# Side-chain edits in a minibinder against an Amycolatopsis DUF2867 protein

A cysteine near the end of a helix stands out in the site considered here, on a DUF2867 domain-containing protein from Amycolatopsis. The rest of the site is largely helical and nonpolar, with arginines supplying its charge. Every structure and every effect on binding described below is computed, not measured.

Target sequence: MRRMPVTEGLRAACTLPRIDRGTAFAATIPEFPGKSPEEWARAVFEGAPAPVRVFLRAAWRCGLGVHLGPFPSAEFVLGNEIVRTGDGSVTLEMRGPLLAAQNVVAVAGSTLEWATFLDFRGVAGRVLWSLAEPVHHRLLPALARRAAS

Starting binder sequence: GEEEDERELRGLFRALLIGVVIMRYARKEVIRLLASGHEDEAVEVLRRAKGLMKKVMKEMIERYEDSKNPNVRFLVDIFREIVEDN

Computed backbone of the complex, before any changes:
């Protein structure tokens, strides 16, 4: 996965009341058999190795202080709530007292695009995310590459 | 064999949990310090937490660099990228 600009299309799929931080990545994926954006989100997060899945949930819930839903679930992707399904995208959300985050997963032809948007509740939320962001920038692209293999 | 693979996975999982504990501690301390108006101290807590997390990653790289377990190698490679990109 390569870093890309956050496009208007990705931003438009985000439903946070404000966006304080946004980053996006793109990867080449097989066009056939096609996966929906939700199926890609599940392949990336839920298809991760078991210790990585446990780590992700623990880091989100205990590290960032966000609330997670169940896994497995039709309404949640590894505990991230499905809050919007578009014609080529899905929007996942987790929120807590210091921040809310949305992951927008979009498929366009042979390109998978993944944006992460943050709405910080004050300086504490921004500071907390700065601790997680280096891991996010390396782990997410690696999981997406693994899922596309 | 299979017992060695399980031991490696447990060790790596324990290291990941240490990282989560560091992050939780940093979150709680930063909230407390910012609420008291101690911004410089909150920044220092983050710096130390980042340093501790990198130290844990470096130890995992050294400990498991020769592992044949694909899941262990996947995480070690990610840790190496994080540590080396700084």
């Amino acid at each position: 996965m390569r870093r890309m600009p956050v496009t208007e299309g990705l931003r438009a799929a985000c439903t946070l009341p404000r966006i304080d931080r946004g980053t996006a990545f793109a990867a080449t994926i097989p066009e056939f058999p096609g996966k929906s954006p939700e199926e890609w989100a599940r392949a990336v997060f839920e298809g991760a190795p078991a210790p990585v899945r446990v780590f992700l949930r623990a880091a989100w819930r205990c590290g960032l202080g966000v609330h997670l839903g169940p896994f497995p679930s039709a309404e949640f992707v590894l505990g991230n709530e499905i809050v919007r399904t578009g014609d080529g995208s899905v929007t996942l959300e987790m929120r807590g007292p210091l921040l809310a985050a949305q992951n927008v997963v979009a498929v366009a032809g042979s390109t998978l695009e993944w944006a992460t948007f943050l709405d910080f509740r004050g300086v504490a939320g921004r500071v907390l995310w700065s601790l997680a962001e280096p891991v996010h920038h390396r782990l997410l692209p690696a999981l997406a590459r693994r899922a596309a293999s | 064999g299979e017992e060695e693979d399980e031991r490696e996975l447990r060790g790596l999982f324990r290291a990941l949990l240490i990282g989560v504990v560091i992050m939780r501690y940093a979150r709680k301390e930063v909230i407390r310090l910012l609420a008291s108006g101690h911004e410089d101290e909150a920044v220092e807590v983050l710096r130390r937490a980042k340093g501790l997390m990198k130290k844990v990653m470096k130890e995992m790289i050294e400990r498991y660099e020769d592992s044949k377990n694909p899941n262990v190698r996947f995480l070690v490679d990610i840790f190496r990228e994080i540590v080396e990109d700084n």

The binder has 86 residues. Its helix 1 runs from target P51 and F55, past the cysteine, C62, to V123 and V127. Helix 2 meets target V127 and L131, while helix 3 lies against the target helix bearing V135, R138 and A142. All edits are to the binder.

## A26R

This design carries A26R, and predicted binding worsens. In helix 1, A26 only grazes target L131, and the arginine finds no lasting partner. Nearby, binder M23 loses target G63 and L64, and binder R27 loses its hydrogen bond to G63, although binder L46 gains A124 and L128. The long, charged side chain probably disturbs its neighbours. The starting design is retained.

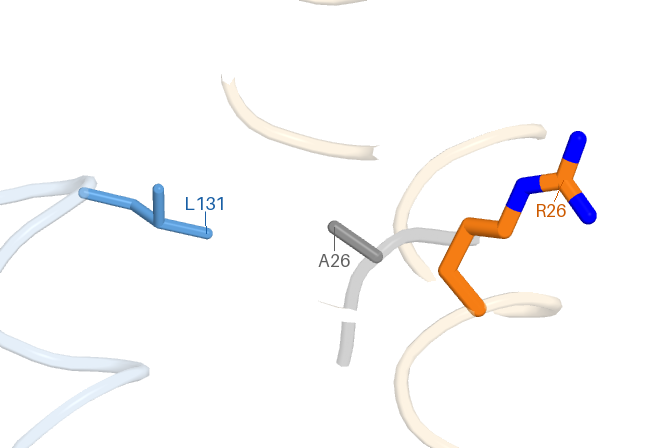
A26R beside target L131, with the old side chain gray, the new one orange and the target blue. In every panel, a dashed line is a polar contact in that particular model; the text follows the consensus of the predictions, so the two can differ.

## F13L+L16M

F13L+L16M registers as a predicted gain in affinity. Both helix 1 positions keep their target partners, P51 and V54 for residue 13 and F55 for residue 16, while binder M23 adds target L128. A smaller leucine and a flexible methionine may fit this nonpolar patch more comfortably, but their contributions cannot be separated. Both edits are carried forward.

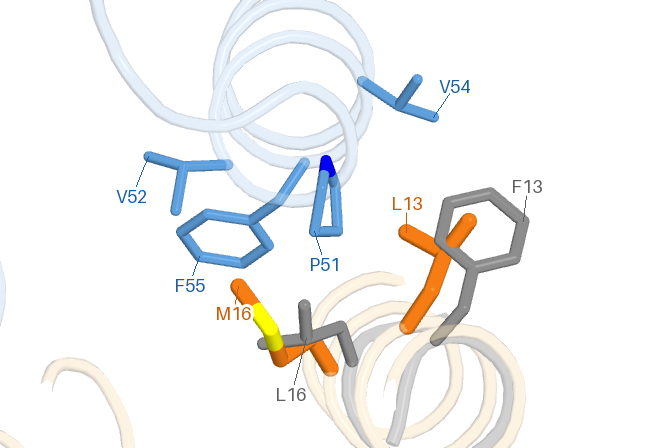
F13L+L16M with target P51, V52, V54 and F55.

## E39L

Applied to the best design so far, E39L favors binding in the prediction. Neither glutamate nor leucine at this helix 2 position holds a contact with the target. Elsewhere, binder M16 gains target P51, while binder R27 loses its hydrogen bond to G63 and binder I78 loses R138. These shifts do not explain the improvement. The edit is kept.

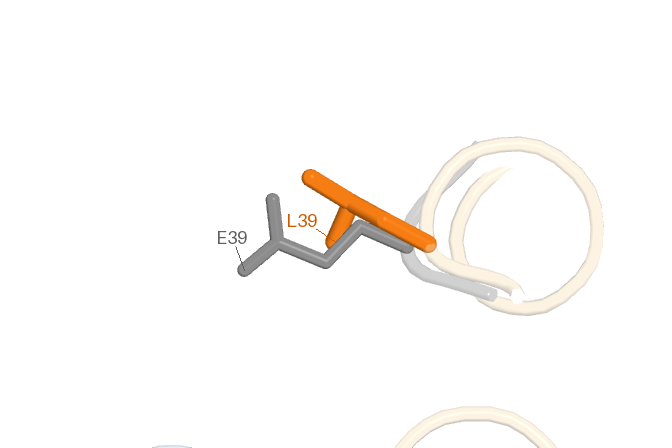
E39L, with no target residue near enough to draw.

## A42M

The expected effect of A42M is that binding gets stronger. This helix 2 residue also stays clear of the target before and after. However, binder R27 recovers its hydrogen bond to target G63, binder V30 reaches A124, and binder E81 forms a salt bridge with R138. The larger side chain may act indirectly, by adjusting how the binder's helices sit together. It joins the retained edits.

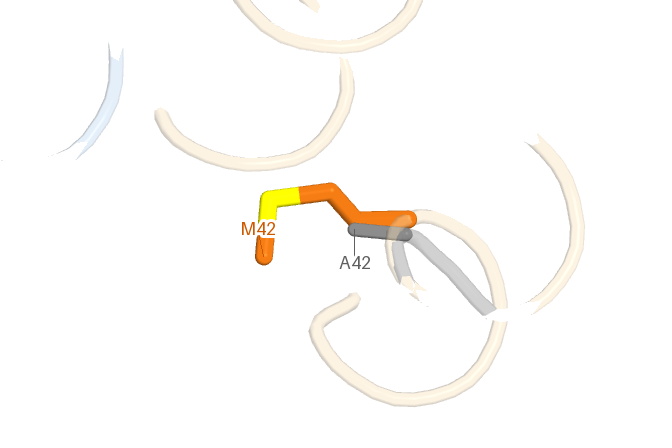
A42M, with no target residue within drawing range.

## K50L

Against the best design so far, K50L is predicted to give a far poorer binder. K50, in helix 2, touches target L131 in the starting design but has no persistent partner by this stage, and neither does leucine. Binder M16 loses target P51 and binder V20 loses C62, changes that hardly account for so large a decline. Lysine stays.

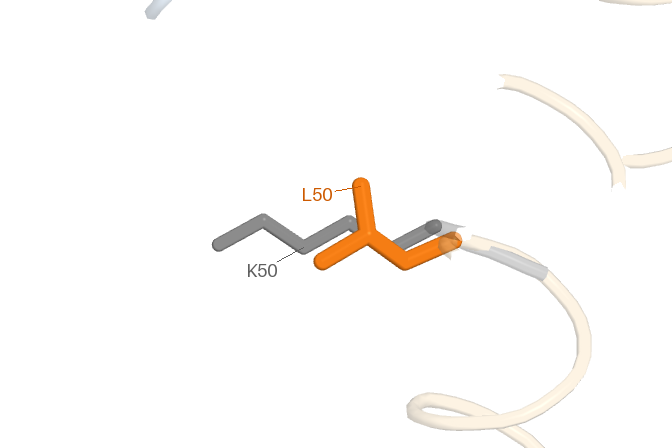
K50L, with no target residue close enough to show.

## R27N+F74L

For R27N+F74L, the computed consequence is that binding worsens greatly. R27, in helix 1, hydrogen-bonds to the backbone of target C62 and G63 and lies against G65, L98 and L128; asparagine retains only L128. In helix 3, leucine keeps target A142 but gives up the phenylalanine's contacts with L143 and R146. Both replacements seem too short to do the same work, though either could dominate the loss. The pair is discarded.

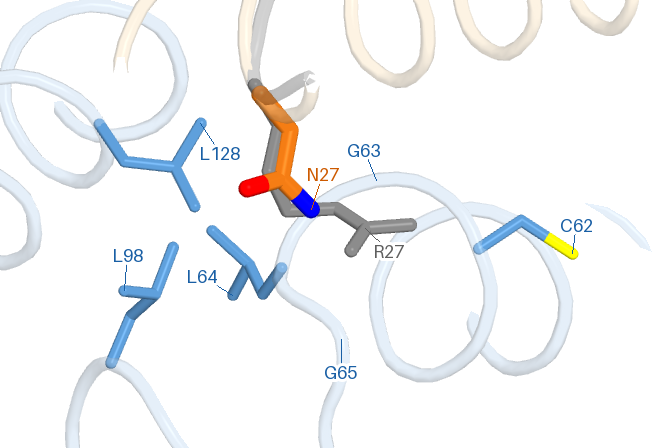
R27N with target C62, G63, L64, G65, L98 and L128.

## V43M

V43M registers as making little difference to predicted affinity. Neither side chain at this helix 2 position engages the target, and a new contact between binder M23 and target L131 brings no evident benefit. The edit is not kept.

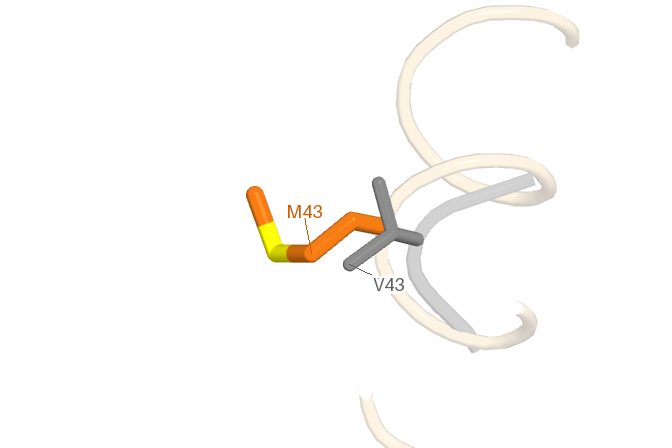
V43M, with no target residue near enough to appear.

## R27H+I31Y

Applied to the best design so far, R27H+I31Y strongly disfavors modelled binding. In helix 1, histidine still touches target L98 and L128 but makes no hydrogen bond to C62 or G63, while tyrosine meets L98 as isoleucine does. Binder V20 and R24 also lose target C62. Both designs that replace R27 forfeit its backbone bonds, which suggests that arginine's reach and hydrogen-bond donors matter, although neither isolates that position. Both edits are dropped.

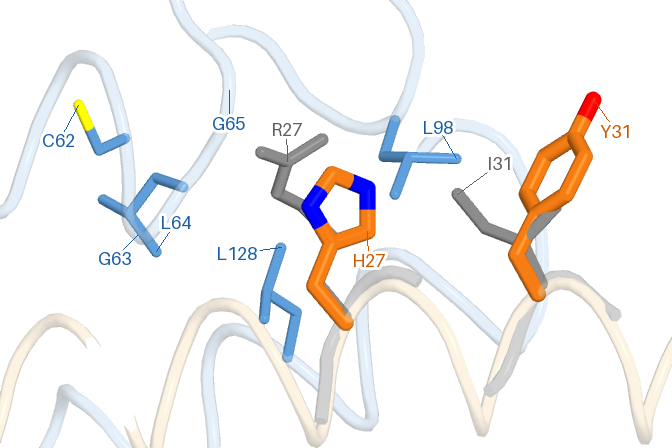
R27H+I31Y with target C62, G63, L64, G65, L98 and L128.

## V30L

The expected effect of V30L is that binding gets neither clearly stronger nor weaker. Leucine keeps this helix 1 position against target A124 and V127 and extends to L128. Among other shifts, binder M23 loses that same L128 and binder R27 loses L98, so the added bulk appears mainly to redistribute packing. Valine remains.

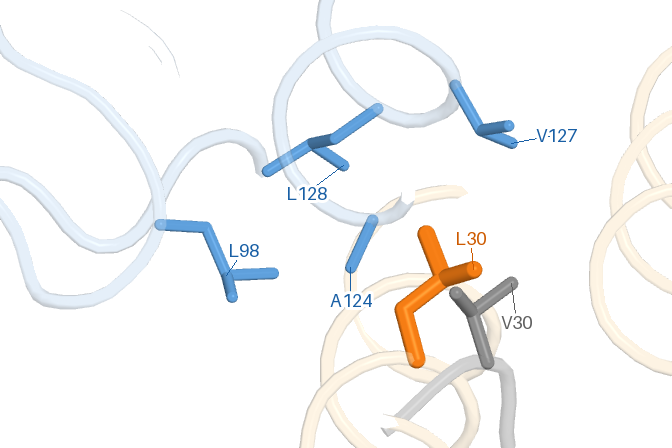
V30L with target L98, A124, V127 and L128.

## L34G

Against the best design so far, L34G is predicted to leave binding about the same. Removing this helix 1 side chain removes its contacts with target V123 and A124. Meanwhile, binder M42 reaches target V127 in place of binder V30, and binder R27 gains L64. The leucine's packing may be dispensable, or the rearrangement may compensate for it. The edit is not adopted.

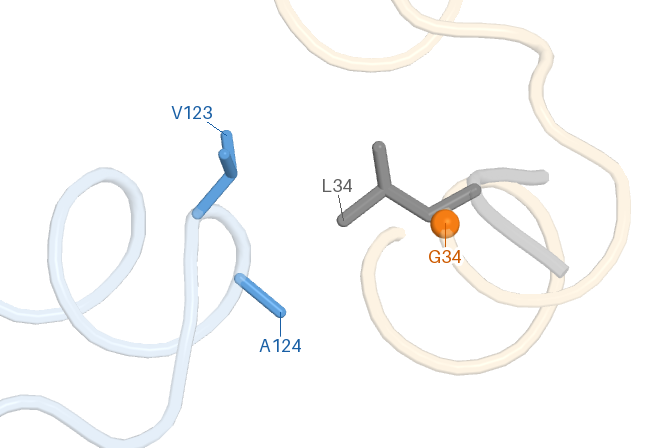
L34G with target V123 and A124.

## M16W+I78M

Here the edits are M16W+I78M, and predicted binding worsens sharply. Beforehand, M16 in helix 1 rests on target P51 and F55, and I78 in helix 3 on R138, L139 and A142. The edited binder cannot be placed reliably, so its contacts are unknown. Tryptophan may be too bulky, or methionine may lack a useful branched shape. Neither edit is carried forward.

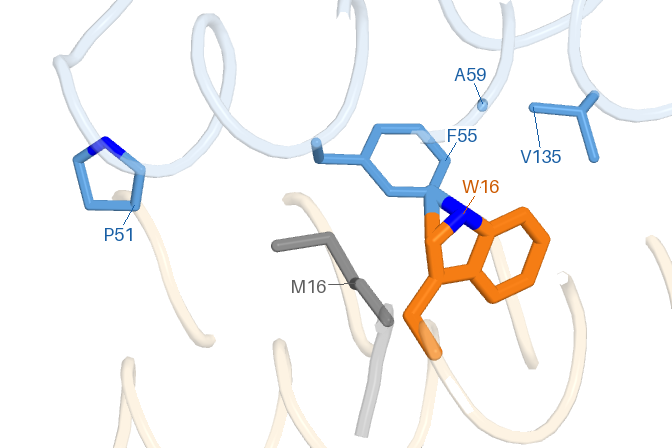
M16W with target P51, F55, A59 and V135.

## F74N+I82T

F74N+I82T registers as a large loss of predicted affinity. Along helix 3, F74 covers target A142, L143 and R146, and I82 covers P134, V135 and R138. With smaller, polar residues at both positions, no trustworthy bound arrangement emerges. Loss of nonpolar packing is a plausible cause, though it cannot be assigned to one edit. The pair is set aside.

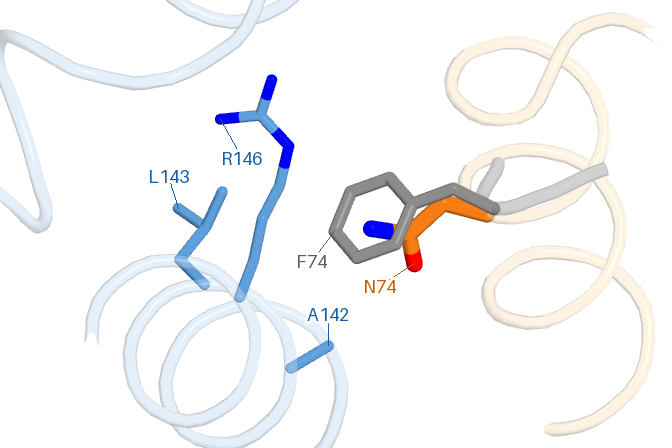
F74N, laid onto the earlier design's pose, with target A142, L143 and R146.

## I78V+E81W

Applied to the best design so far, I78V+E81W is roughly neutral for computed binding. In helix 3, valine keeps target L139 but loses R138 and A142. Tryptophan gives up the glutamate's salt bridge to target R138, yet still lies against that residue and adds P141, while binder F74 gains L139. New packing may offset what is lost, or both edits may simply be mild. Neither is retained.

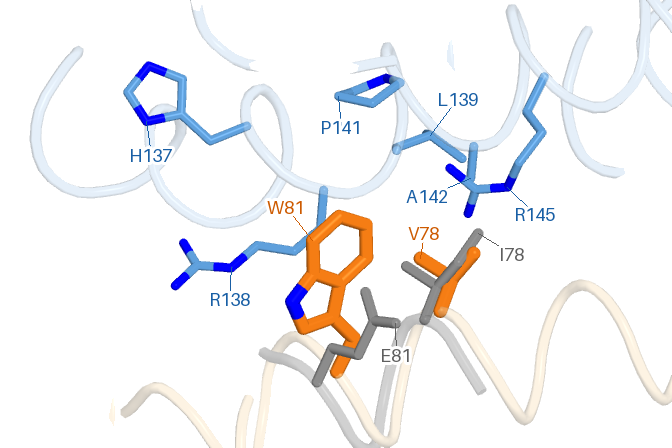
I78V+E81W with target H137, R138, L139, P141, A142 and R145.

## I82M

The expected effect of I82M is that binding gets weaker. Methionine preserves this helix 3 position's contacts with target V135 and R138 but misses P134, and binder V20 loses C62. Since both side chains are nonpolar, the likely difference is shape, with compact, branched isoleucine fitting better. Isoleucine is kept.

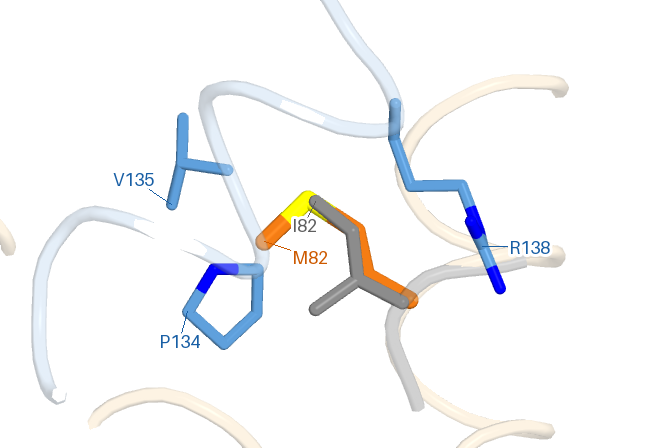
I82M with target P134, V135 and R138.

## I78D

Against the best design so far, I78D is predicted to give a much poorer binder. Isoleucine sits against target R138, L139 and A142, whereas the aspartate design has no dependable placement. Although R138 might seem to invite an acidic partner, burying a charge beside leucine and alanine probably costs more than a salt bridge could return. The edit is rejected.

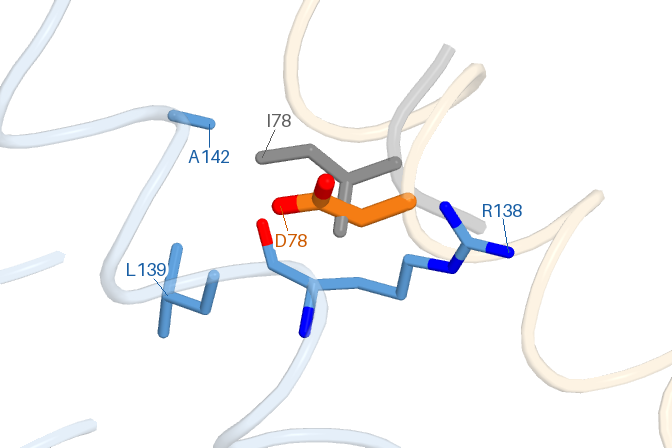
I78D, laid onto the earlier design's pose, with target R138, L139 and A142.

## I78Q

With I78Q, the modelled consequence is that binding worsens greatly. Glutamine touches target A142 but loses R138 and L139. An uncharged polar residue thus also fares badly, suggesting a need for nonpolar packing here, perhaps especially on L139, which valine retains in I78V+E81W. The best design so far is unchanged.

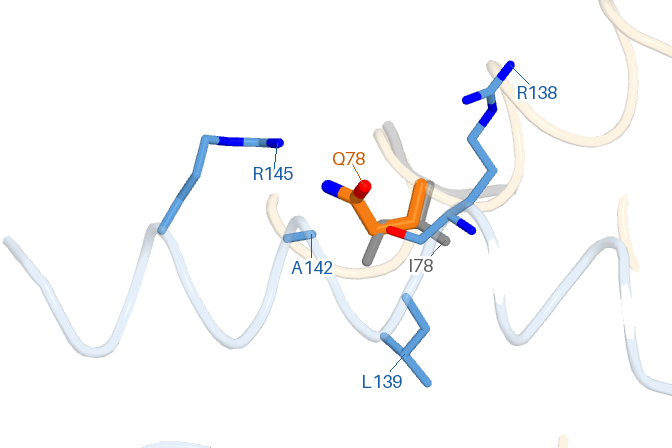
I78Q with target R138, L139, A142 and R145.

## L34M+N86F

L34M+N86F registers as essentially no change in predicted affinity. Methionine takes over the leucine's helix 1 contacts with target V123 and A124. At the binder's C-terminus, phenylalanine settles against target P134, which asparagine only brushes. Binder A49 gains target L131, and binder R24 loses C62. Extra packing at the chain end appears to add little, and neither edit is kept.

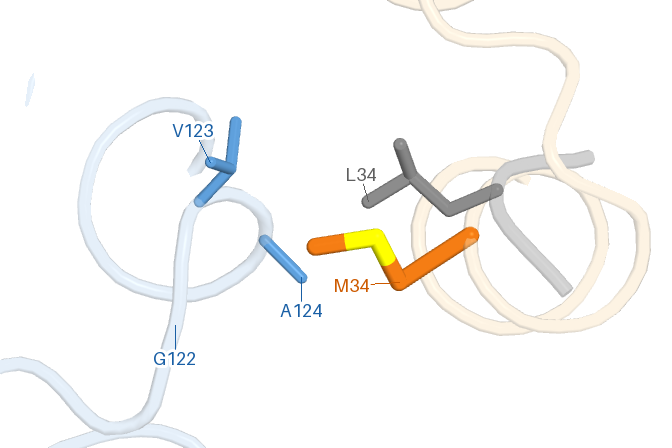
L34M with target G122, V123 and A124.

## I82Y

Applied to the best design so far, I82Y heavily disfavors predicted binding. Tyrosine touches target P134 and V135 but loses R138, against which binder D85 now rests. Binder R27 also loses its hydrogen bond to target G63. The large ring may shift the binder's seating, consistent with the preference for a compact side chain inferred from I82M. The edit is dropped.

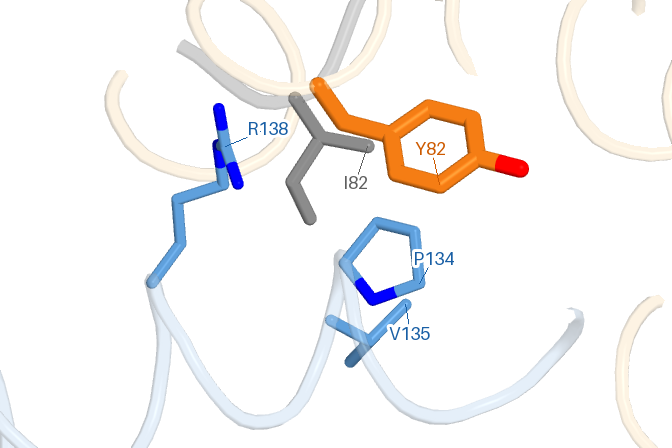
I82Y with target P134, V135 and R138.

## F13L+L16M+E39L+A42M

The best design overall carries F13L+L16M+E39L+A42M. It is predicted to bind far better than the starting design, and its interface is modelled with confidence.

Final binder sequence: GEEEDERELRGLLRAMLIGVVIMRYARKEVIRLLASGHLDEMVEVLRRAKGLMKKVMKEMIERYEDSKNPNVRFLVDIFREIVEDN

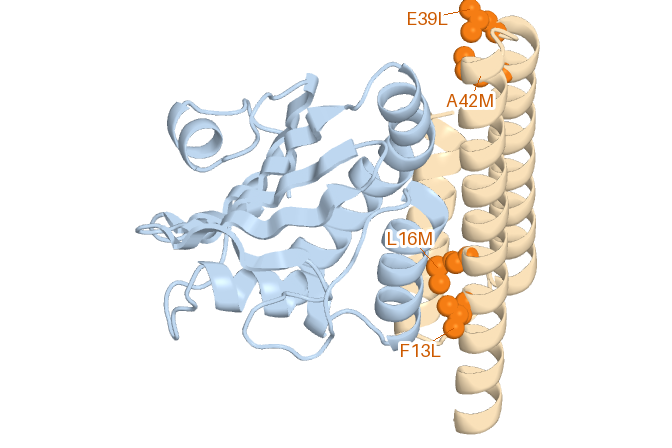
The final complex, with the target pale blue, the binder pale orange and the side chains of F13L+L16M+E39L+A42M as orange spheres.

## What the target wants from a binder

Along binder helix 1, the predictions favor a nonpolar face interrupted by arginine. L13 and M16, favored as a pair, cover target P51, V54 and F55, and binder V20 and M23, which are never edited, continue that surface. Binder R27 reaches the backbone of target C62 and G63, and the paired edits that shorten it are strongly disfavored.

Along helix 3, the predictions favor isoleucine at 78 and 82, against the target stretch from P134 to A142. Aspartate and glutamine at 78 and methionine and tyrosine at 82 are best avoided. Binder F74, against target A142, L143 and R146, also appears worth keeping, although that evidence comes only from paired edits. In the best design, the acidic partners for target R138 sit at binder positions 81 and 85.

Binder positions 30, 34, 43, 81 and 86 tolerate the edits tried, some in pairs, without predicted gain. Lack of target contact does not make a position free to change, however: the predictions favor leucine at 39 and methionine at 42, but alanine over arginine at 26 and lysine over leucine at 50.